Nanobody substitutions against a tick Ig-like domain-containing protein

A binder at this site has to cover a proline- and leucine-rich loop while also accommodating the acidic and histidine side chains nearby. Burying the first is generally favorable, but burying the second costs hydration that new polar contacts must repay. The target is an Ig-like domain-containing protein from hard ticks (Ixodidae), possibly shown as a single domain. All structures and binding effects here are computed and have not been tested experimentally.

Target sequence: MVSEDRGSCRTPPLILPRASPAVTVVLTEGASADLPCDLGPRSDPAVKVWWHRADDPTTPLYTLDPPPGRRGNLMQARHSVAEPLRGRAHFSAVRRPALLSISSLRYEDHGLYVCNVEYKHGSRRSYDVELHIIGERRSRCC

Starting nanobody: DVQLQASGGGSVQAGGSLRLSCVASQNIFSLSSVGWYRQVPGSQRERVALIIKRLIIYAGSVEGRFTISRDNAKNSIYLQMNNLKPEDSAVYYCRAVRDEIYWGQGTQVTVSS

Here is the predicted structure of the unmutated complex.
């Protein structure tokens, strides 16, 4: 029996809507990571891509969002990078698989990342990447 | 050298329960991300349940039916599987990630309707 919940500090279990094969990247602090994202088949081109931590889906870390009226062209998309990754990350959508590169890795980067891909007709796919930074440390409460 | 040994599989009728166990040869689970995966022939291995840091994650297809747990004192992780369905039939593998990715050899679960 393992208890992850101690009174007022708890993390409820998270349900991911898709059971995808987890890609796992194992690295040390200070290294650079490439997190793959499967943009899906070329016959259904992606129109938007965004990354978030699995446990924080309302806080995008990196977004590739096309300008209004320009669906289906990620080459014209605006790159938005949130504070934890600002200055350390770049997402390239030209390669297969597409890669989110993160440099100068910190232990706090350890975790599960979700890449979401939206297609022209509104369908979506998600691709999970586990980034494991060697030397996992326990939190006192969370 | 780390060895993971999964056990507890078997045949069960739909609606039944099974409990899978995975024992490590070294005290590894306390510092690892740990999980259960499953695979049917011809398909990729899929994640069923994962503990990473303090986060527990389940596949949507097993929501409310499966529970992962970790017992660091016994150097073991478990998967309690309730209300089993024929779609849950697969080989189940335990996994741990510390400095490398370690896999168990798998245990077969067969659910008949």
């Amino acid at each position: 029996m393992v208890s992850e919940d101690r009174g007022s500090c708890r993390t409820p279990p998270l349900i991911l809507p898709r059971a995808s094969p987890a890609v796992t990247v194992v690295l040390t602090e200070g290294a650079s990571a490439d997190l793959p994202c499967d943009l899906g088949p070329r016959s259904d081109p992606a129109v938007k891509v965004w990354w978030h931590r699995a446990d924080d889906p309302t806080t995008p870390l990196y977004t590739l969002d096309p300008p209004p009226g320009r669906r289906g062209n990620l080459m014209q998309a605006r790159h938005s990078v949130a504070e934890p990754l600002r200055g350390r990350a770049h997402f390239s959508a030209v390669r297969r698989p597409a890669l989110l590169s993160i440099s100068s890795l910190r232990y706090e980067d350890h975790g599960l990342y979700v890449c979401n891909v939206e297609y022209k007709h509104g369908s979506r796919r998600s691709y999970d990447v586990e980034l494991h930074i060697i030397g996992e440390r326990r939190s006192r409460c969370c | 050298d780390v060895q993971l040994q999964a056990s507890g599989g078997g045949s069960v009728q739909a609606g039944g329960s099974l409990r899978l166990s995975c024992v490590a040869s070294q005290n590894i689970f306390s510092l690892s991300s740990v999980g259960w995966y499953r695979q049917v022939p011809g398909s990729q291995r899929e994640r069923v349940a994962l503990i990473i840091k303090r986060l527990i994650i389940y596949a949507g297809s097993v929501e409310g039916r499966f529970t992962i747990s970790r017992d660091n004192a016994k150097n073991s992780i478990y998967l309690q599987m309730n209300n089993l369905k024929p779609e849950d039939s697969a080989v189940y593998y335990c996994r741990a990630v510390r400095d490398e990715i370690y896999w168990g050899q798998g245990t077969q679960v067969t659910v008949s309707s």

Numbering is sequential along each chain and follows no antibody scheme. In the starting model, the binder's CDR2 lies along the target's Pro13–Leu16 loop, while CDR3 meets the target's Thr24, Glu130 and His132. Each round makes substitutions in the running best, initially the starting nanobody.

Round 1. After p.Ser32Asn and p.Ile57Leu, the binder is predicted to hold the target far more loosely than the running best does. Ser32 in CDR1 has no steady contact, whereas Ile57 in CDR2 rests against the target's Leu14, Leu16 and Leu112. The variant cannot be placed reliably. Leucine keeps the hydrophobicity but moves the branch point, which could spoil the fit, although Asn32 may also be responsible. Both substitutions are dropped.

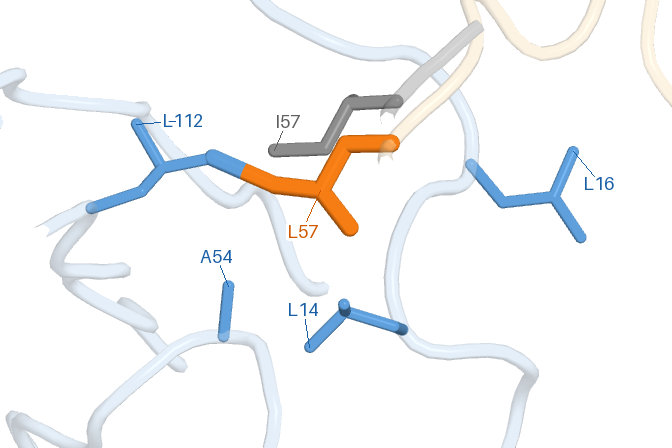
Position 57 in p.Ile57Leu with target Leu14, Leu16, Ala54 and Leu112, showing the old side chain in gray, the new one in orange and target residues in blue. Throughout, dashed lines are the polar contacts of just the one model drawn; only those that persist from model to model count as bonds in the text.

Round 2. For p.Ile57Ser with p.Asp99Glu, predicted binding deteriorates sharply relative to the running best. Ser57 only grazes the target's Leu112, and CDR3 position 99 stays marginal to the target's Val26 and Ile134. The binder shifts, and Ile56 loses its backbone hydrogen bond to the target's Leu14. A small polar residue plausibly leaves the leucine patch uncovered, but its effect is not isolated. Neither substitution is kept.

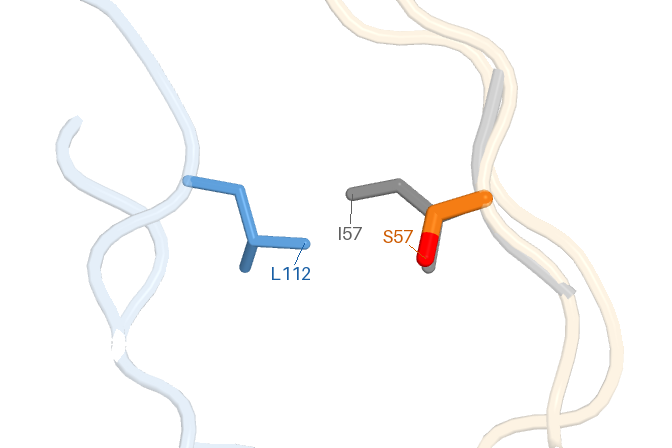
The p.Ile57Ser site with target Leu112, the old binder laid onto the new pose.

Round 3. The computed outcome of p.Val97Pro is a large loss of target engagement. Val97 in CDR3 lies against the target's Thr24 and His132, and with proline there is no dependable model of the complex. The ring may distort the loop, including the neighboring Arg98 backbone that bonds to the target's His132. Val97 stays.

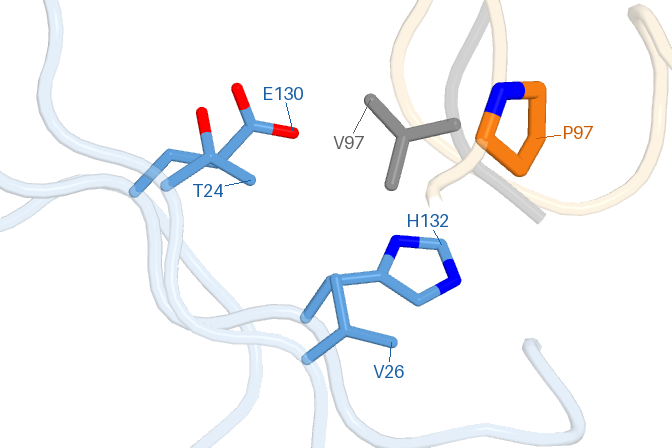
The p.Val97Pro variant laid onto the earlier pose, with target Thr24, Val26, Glu130 and His132.

Round 4. If the binder undergoes p.Arg95His, its complex is expected to form far less readily. Arg95 in CDR3 hydrogen-bonds to the target's Thr24 and forms a salt bridge with its Glu130. The variant finds no convincing placement, probably because histidine is shorter and mostly uncharged at neutral pH. Arg95 stays.

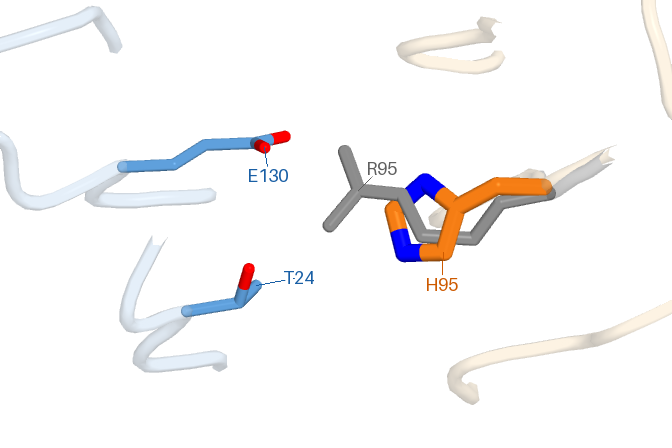
The p.Arg95His variant laid onto the earlier pose, with target Thr24 and Glu130.

Round 5. After p.Ile57Phe, the modeled binder grips the target more tightly than the running best does. Phe57 keeps the contacts with the target's Leu14, Leu16 and Leu112 and also reaches its Ala54, suggesting that the broad ring fills this nonpolar patch more completely. The binder's Arg47 and Lys53 gain contacts with the target's Leu16 and Tyr107, respectively, while some packing by binder residues 52, 56 and 58 is lost. This variant becomes the running best.

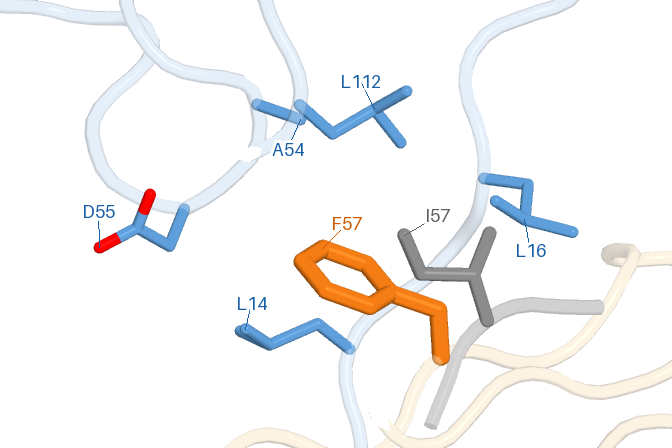
The p.Ile57Phe site with target Leu14, Leu16, Ala54, Asp55 and Leu112.

Round 6. With p.Ser33Tyr and p.Val97Ser, predicted binding falls far below that of the running best. Ser33 in CDR1 by now hydrogen-bonds to the target's His110 and His132, and Val97 meets the latter through packing and a backbone hydrogen bond. The variant's position is unresolved. Tyrosine may crowd the histidines and serine offers less nonpolar surface, so either could explain the loss. Both are discarded.

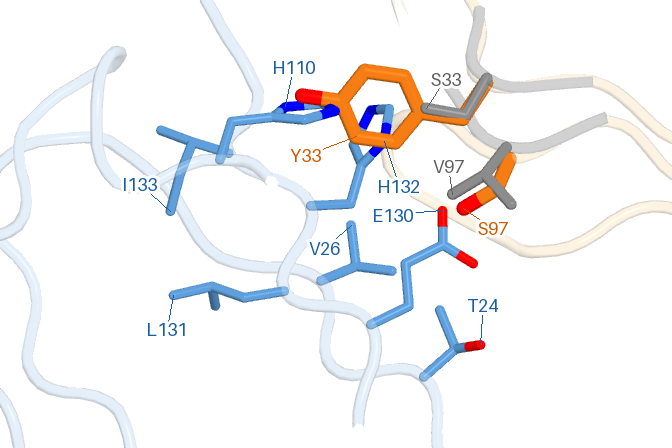
The p.Ser33Tyr and p.Val97Ser variant laid onto the earlier pose, with target residues including Thr24, His110, Glu130 and His132.

Round 7. For engagement of the target, p.Arg95Ile brings a large predicted loss. Isoleucine's hydrocarbon side chain can replace neither arginine's hydrogen bond to the target's Thr24 nor its salt bridge to Glu130, and no reliable complex emerges. As with histidine, the missing charge and reach are the likely cause. Arg95 is retained.

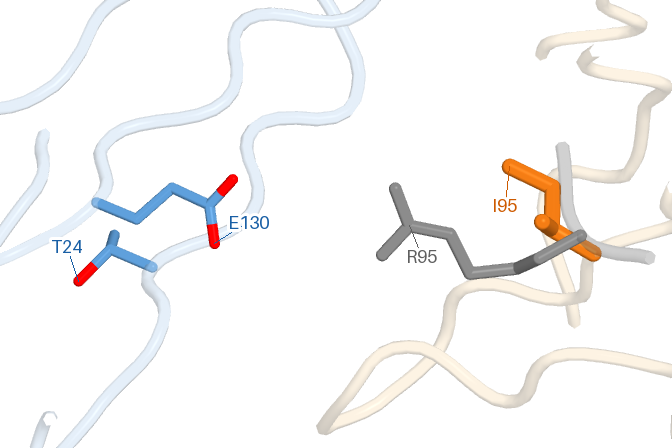
The p.Arg95Ile site with target Thr24 and Glu130.

Round 8. With p.Leu31Arg, the complex is expected to form more readily. Leu31 in CDR1 makes no consistent contact, whereas Arg31 reaches the target's Glu136. A long cationic side chain suits an acidic neighbor, although the modeled contact is packing and not a salt bridge. The binder's framework Arg47 does gain a salt bridge to the target's Glu130, so part of the benefit may be indirect. This variant is the new running best.

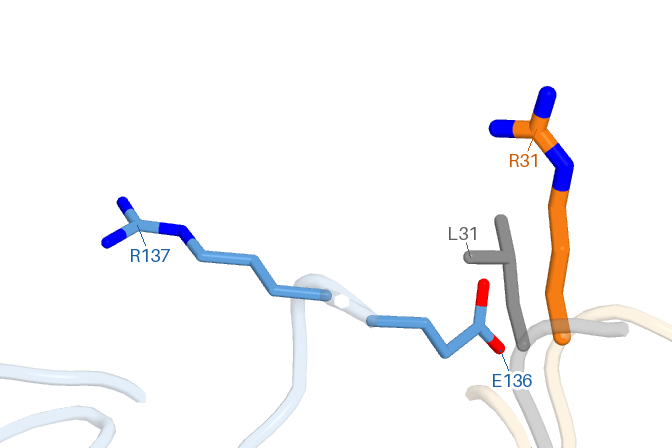
The p.Leu31Arg site with target Glu136 and Arg137.

Round 9. After p.Ile56Pro and p.Arg98Pro, the binder's predicted hold is far looser than that of the running best. Both original residues hydrogen-bond through their backbones, Ile56 to the target's Leu14 and Arg98 to its His132. The variant has no trustworthy placement. Proline lacks an amide hydrogen and restricts backbone shape, so either contact could be disrupted. Neither substitution is carried forward.

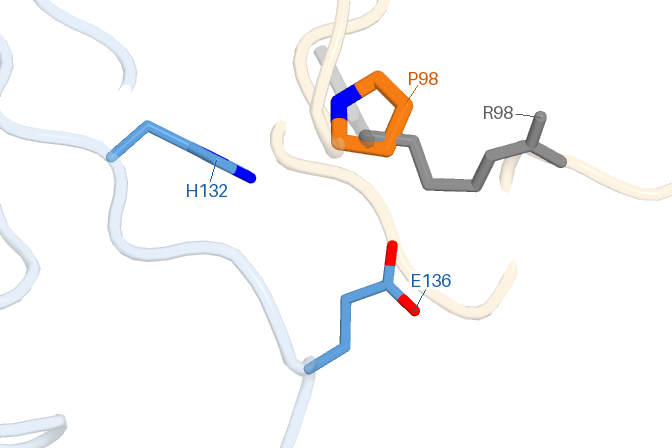
The p.Arg98Pro site with target His132 and Glu136, the variant laid onto the earlier pose.

Round 10. For p.Lys53Arg, predicted binding persists about unchanged. Lys53 in CDR2 lies against the target's Tyr107 and His110. Arginine keeps both contacts and adds hydrogen bonds to that tyrosine's backbone and to the histidine. Losses elsewhere, including the salt bridge between binder Arg47 and target Glu130, may offset these gains. The running best keeps Lys53.

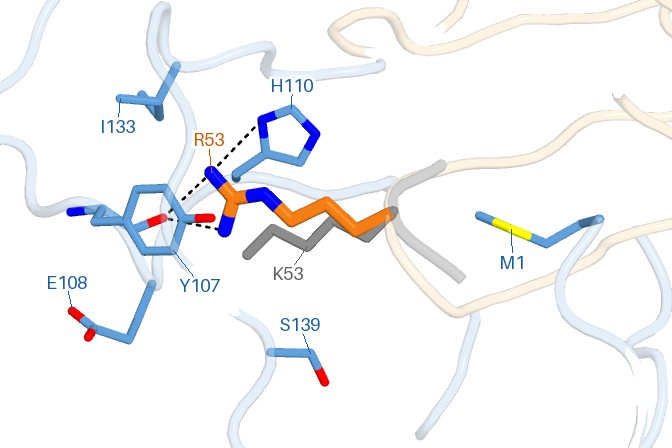
The p.Lys53Arg site with target residues including Tyr107, Glu108 and His110.

Round 11. The modeled result of p.Leu50Val with p.Arg95Tyr is a large loss of engagement. Leu50 in CDR2 only brushes the target's Leu16 and Leu112, while Arg95 bonds to its Thr24 and Glu130. The variant cannot be positioned with confidence. Tyrosine can hydrogen-bond but has no positive charge, which fits the earlier losses at position 95, though Val50 may contribute. Both are dropped.

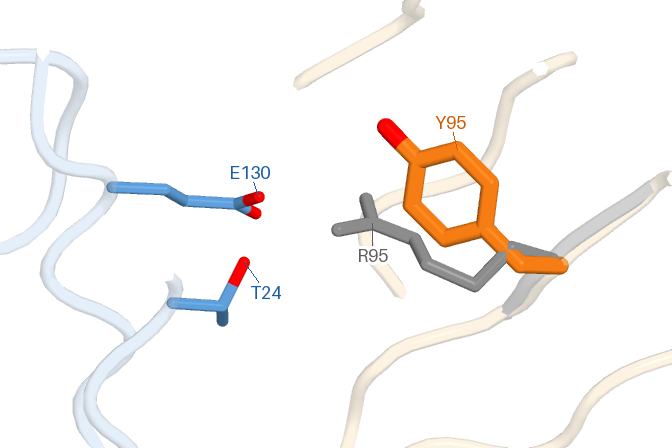
The p.Arg95Tyr site with target Thr24 and Glu130, the variant laid onto the earlier pose.

Round 12. If the binder undergoes p.Lys53Arg and p.Arg98Asp, the complex is predicted to form far less readily. No dependable placement remains to show position 53 against the target's Tyr107 and His110, or the Arg98 backbone bond to its His132. Because Arg53 alone is neutral in round 10, suspicion falls on Asp98. Charge reversal near an acidic surface may be unfavorable, but a backbone contact alone does not explain the result. The pair is discarded.

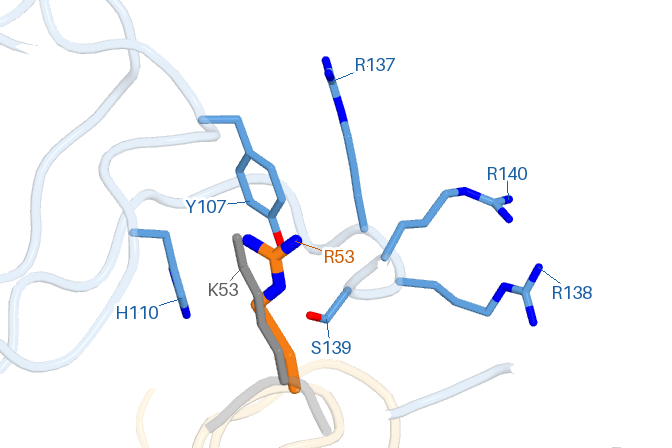
The p.Lys53Arg site with target residues including Tyr107 and His110, the variant laid onto the earlier pose.

Round 13. After p.Asp99Pro, the binder is predicted to hold on more loosely than the running best does. Asp99 skims the target's Val26 and Ile134, and proline makes firmer contact with the latter. However, the binder shifts, gaining contacts around the target's Glu130 but separating Arg31 from the target's Glu136 and Arg47 from the target's Ala22 and Val23. The rearrangement appears to cost more than the local packing gains. Asp99 stays.

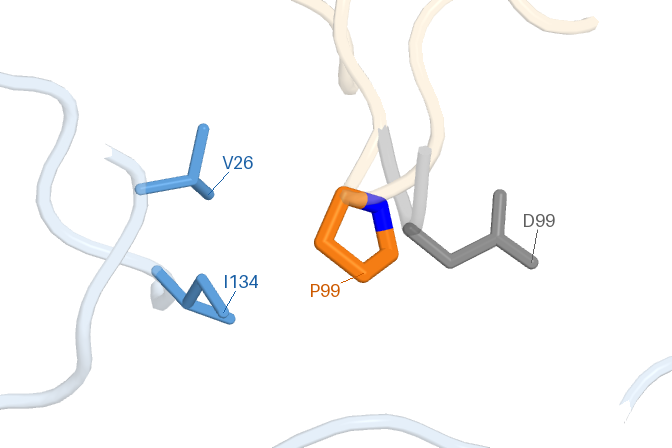
The p.Asp99Pro site with target Val26 and Ile134, the old binder laid onto the new pose.

Round 14. With p.Lys53Arg and p.Tyr58Phe, predicted binding improves on the running best. Arg53 still meets the target's Tyr107 and His110. Phe58 in CDR2 preserves tyrosine's packing against the target's Pro13 and its backbone bonds to Leu14 and Leu16. Since Arg53 alone is neutral, removing the hydroxyl probably helps, on its own or together with Arg53, although the unchanged contacts at these positions do not show why. Both substitutions enter the running best.

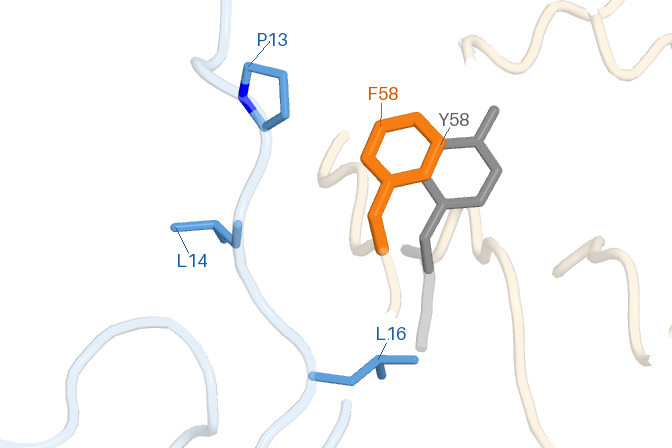
The p.Tyr58Phe site with target Pro13, Leu14 and Leu16.

Round 15. The computed consequence of p.Phe57Trp with p.Phe58Ile is a large loss of engagement. Of the nonpolar patch that Phe57 covers, Trp57 touches only the target's Leu112. Ile58 loses the target's Pro13 and the backbone bonds to its Leu14 and Leu16, merely grazing its Met1 as the binder moves. Tryptophan may be too large, or isoleucine a poor replacement for the ring. Both phenylalanines stay.

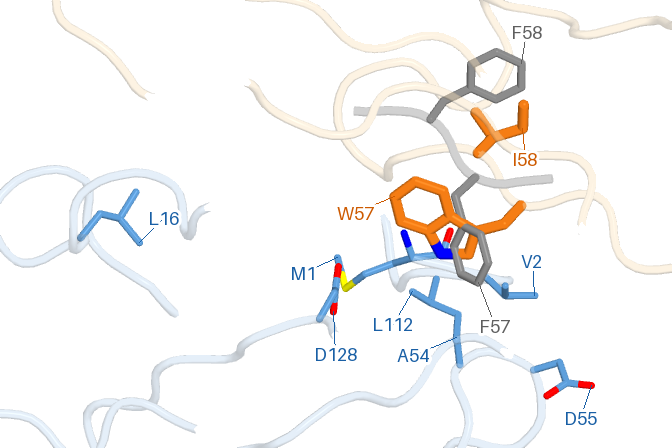
The p.Phe57Trp and p.Phe58Ile sites with target residues including Met1, Leu16, Ala54 and Leu112.

Round 16. With p.Phe58Pro, the complex is expected to form far less readily. Phe58 lies against the target's Pro13 and pairs with the backbone of its Leu14 and Leu16, whereas Pro58 makes no lasting contact. The binder shifts, and Ile56 and Phe57 both lose the target's Leu14. Proline's inability to donate a backbone hydrogen bond probably helps undo this strand-like pairing. Phe58 is retained.

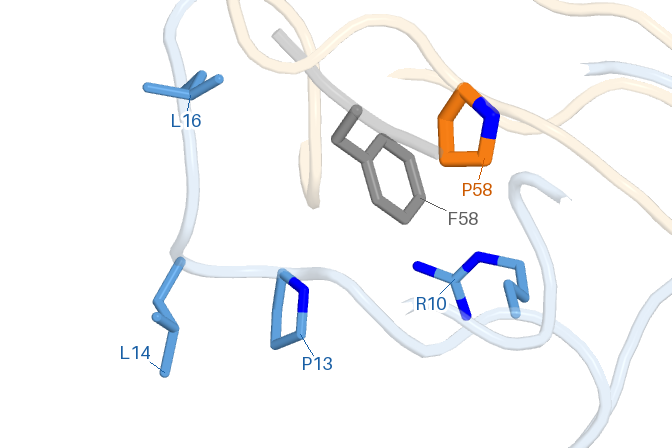
The p.Phe58Pro site with target Arg10, Pro13, Leu14 and Leu16.

Round 17. After p.Ser33Arg, the modeled hold on the target is far looser than that of the running best. Ser33 hydrogen-bonds to the target's His110 and His132, and the arginine variant yields no credible placement. Together with the tyrosine in round 6, this suggests little room for a large side chain. Ser33 stays.

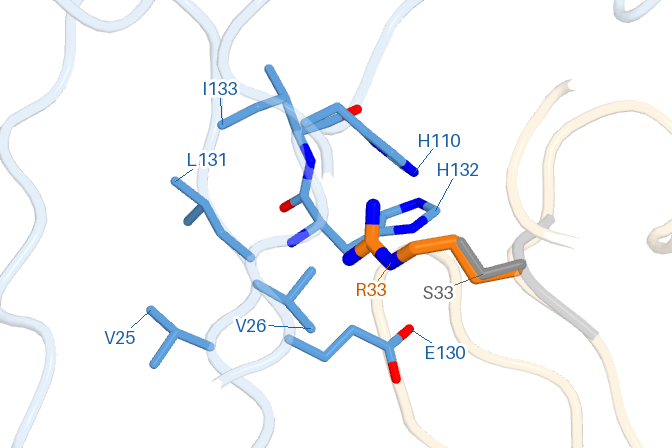
The p.Ser33Arg variant laid onto the earlier pose, with target residues including His110, Glu130 and His132.

Round 18. For p.Arg95Glu, predicted binding deteriorates sharply. Arg95 bonds to the target's Thr24 and Glu130, and glutamate would bring a like charge toward the latter. The complex cannot be modeled reliably. Repulsion may contribute, but uncharged replacements also fare badly, pointing to the loss of arginine's interactions as the shared cause. Arg95 stays.

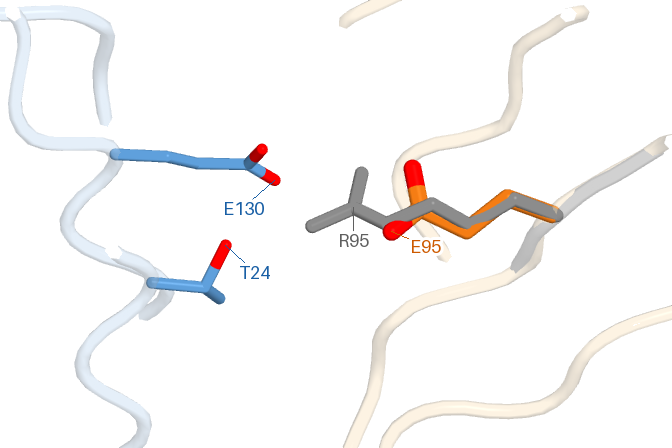
The p.Arg95Glu variant laid onto the earlier pose, with target Thr24 and Glu130.

The overall best is the round 14 design, which carries p.Leu31Arg, p.Lys53Arg, p.Ile57Phe and p.Tyr58Phe. Its interface is modeled with confidence, and it is predicted to bind far better than the starting nanobody.

Final sequence: DVQLQASGGGSVQAGGSLRLSCVASQNIFSRSSVGWYRQVPGSQRERVALIIRRLIFFAGSVEGRFTISRDNAKNSIYLQMNNLKPEDSAVYYCRAVRDEIYWGQGTQVTVSS

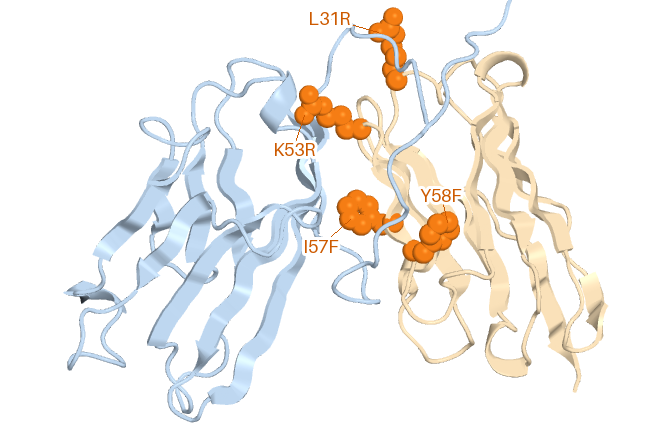
The whole final complex, with the target in pale blue, the binder in pale orange and side chains that differ from the start as orange spheres.

The predictions favor a binder whose residues 56 and 58 pair with the backbone of the target's Leu14–Leu16 loop. They favor phenylalanine at binder position 57, over the target's Leu14, Leu16, Ala54 and Leu112, and probably also at 58, beside its Pro13. On the polar side, they favor binder Arg95 for the target's Thr24 and Glu130, a small hydrogen-bonding Ser33 by the target's histidines, and Val97 and Arg98 along its His132. The binder's framework Arg47 supplies a salt bridge to the target's Asp128, though it is never varied. Arginine is preferred to leucine at binder position 31, although its contact with the target's Glu136 is absent from the final model, and position 53 accepts lysine or arginine. The predictions argue against replacing Arg95, adding bulk at 33, placing aspartate at 98, or introducing proline into the contacting stretches of CDR2 and CDR3.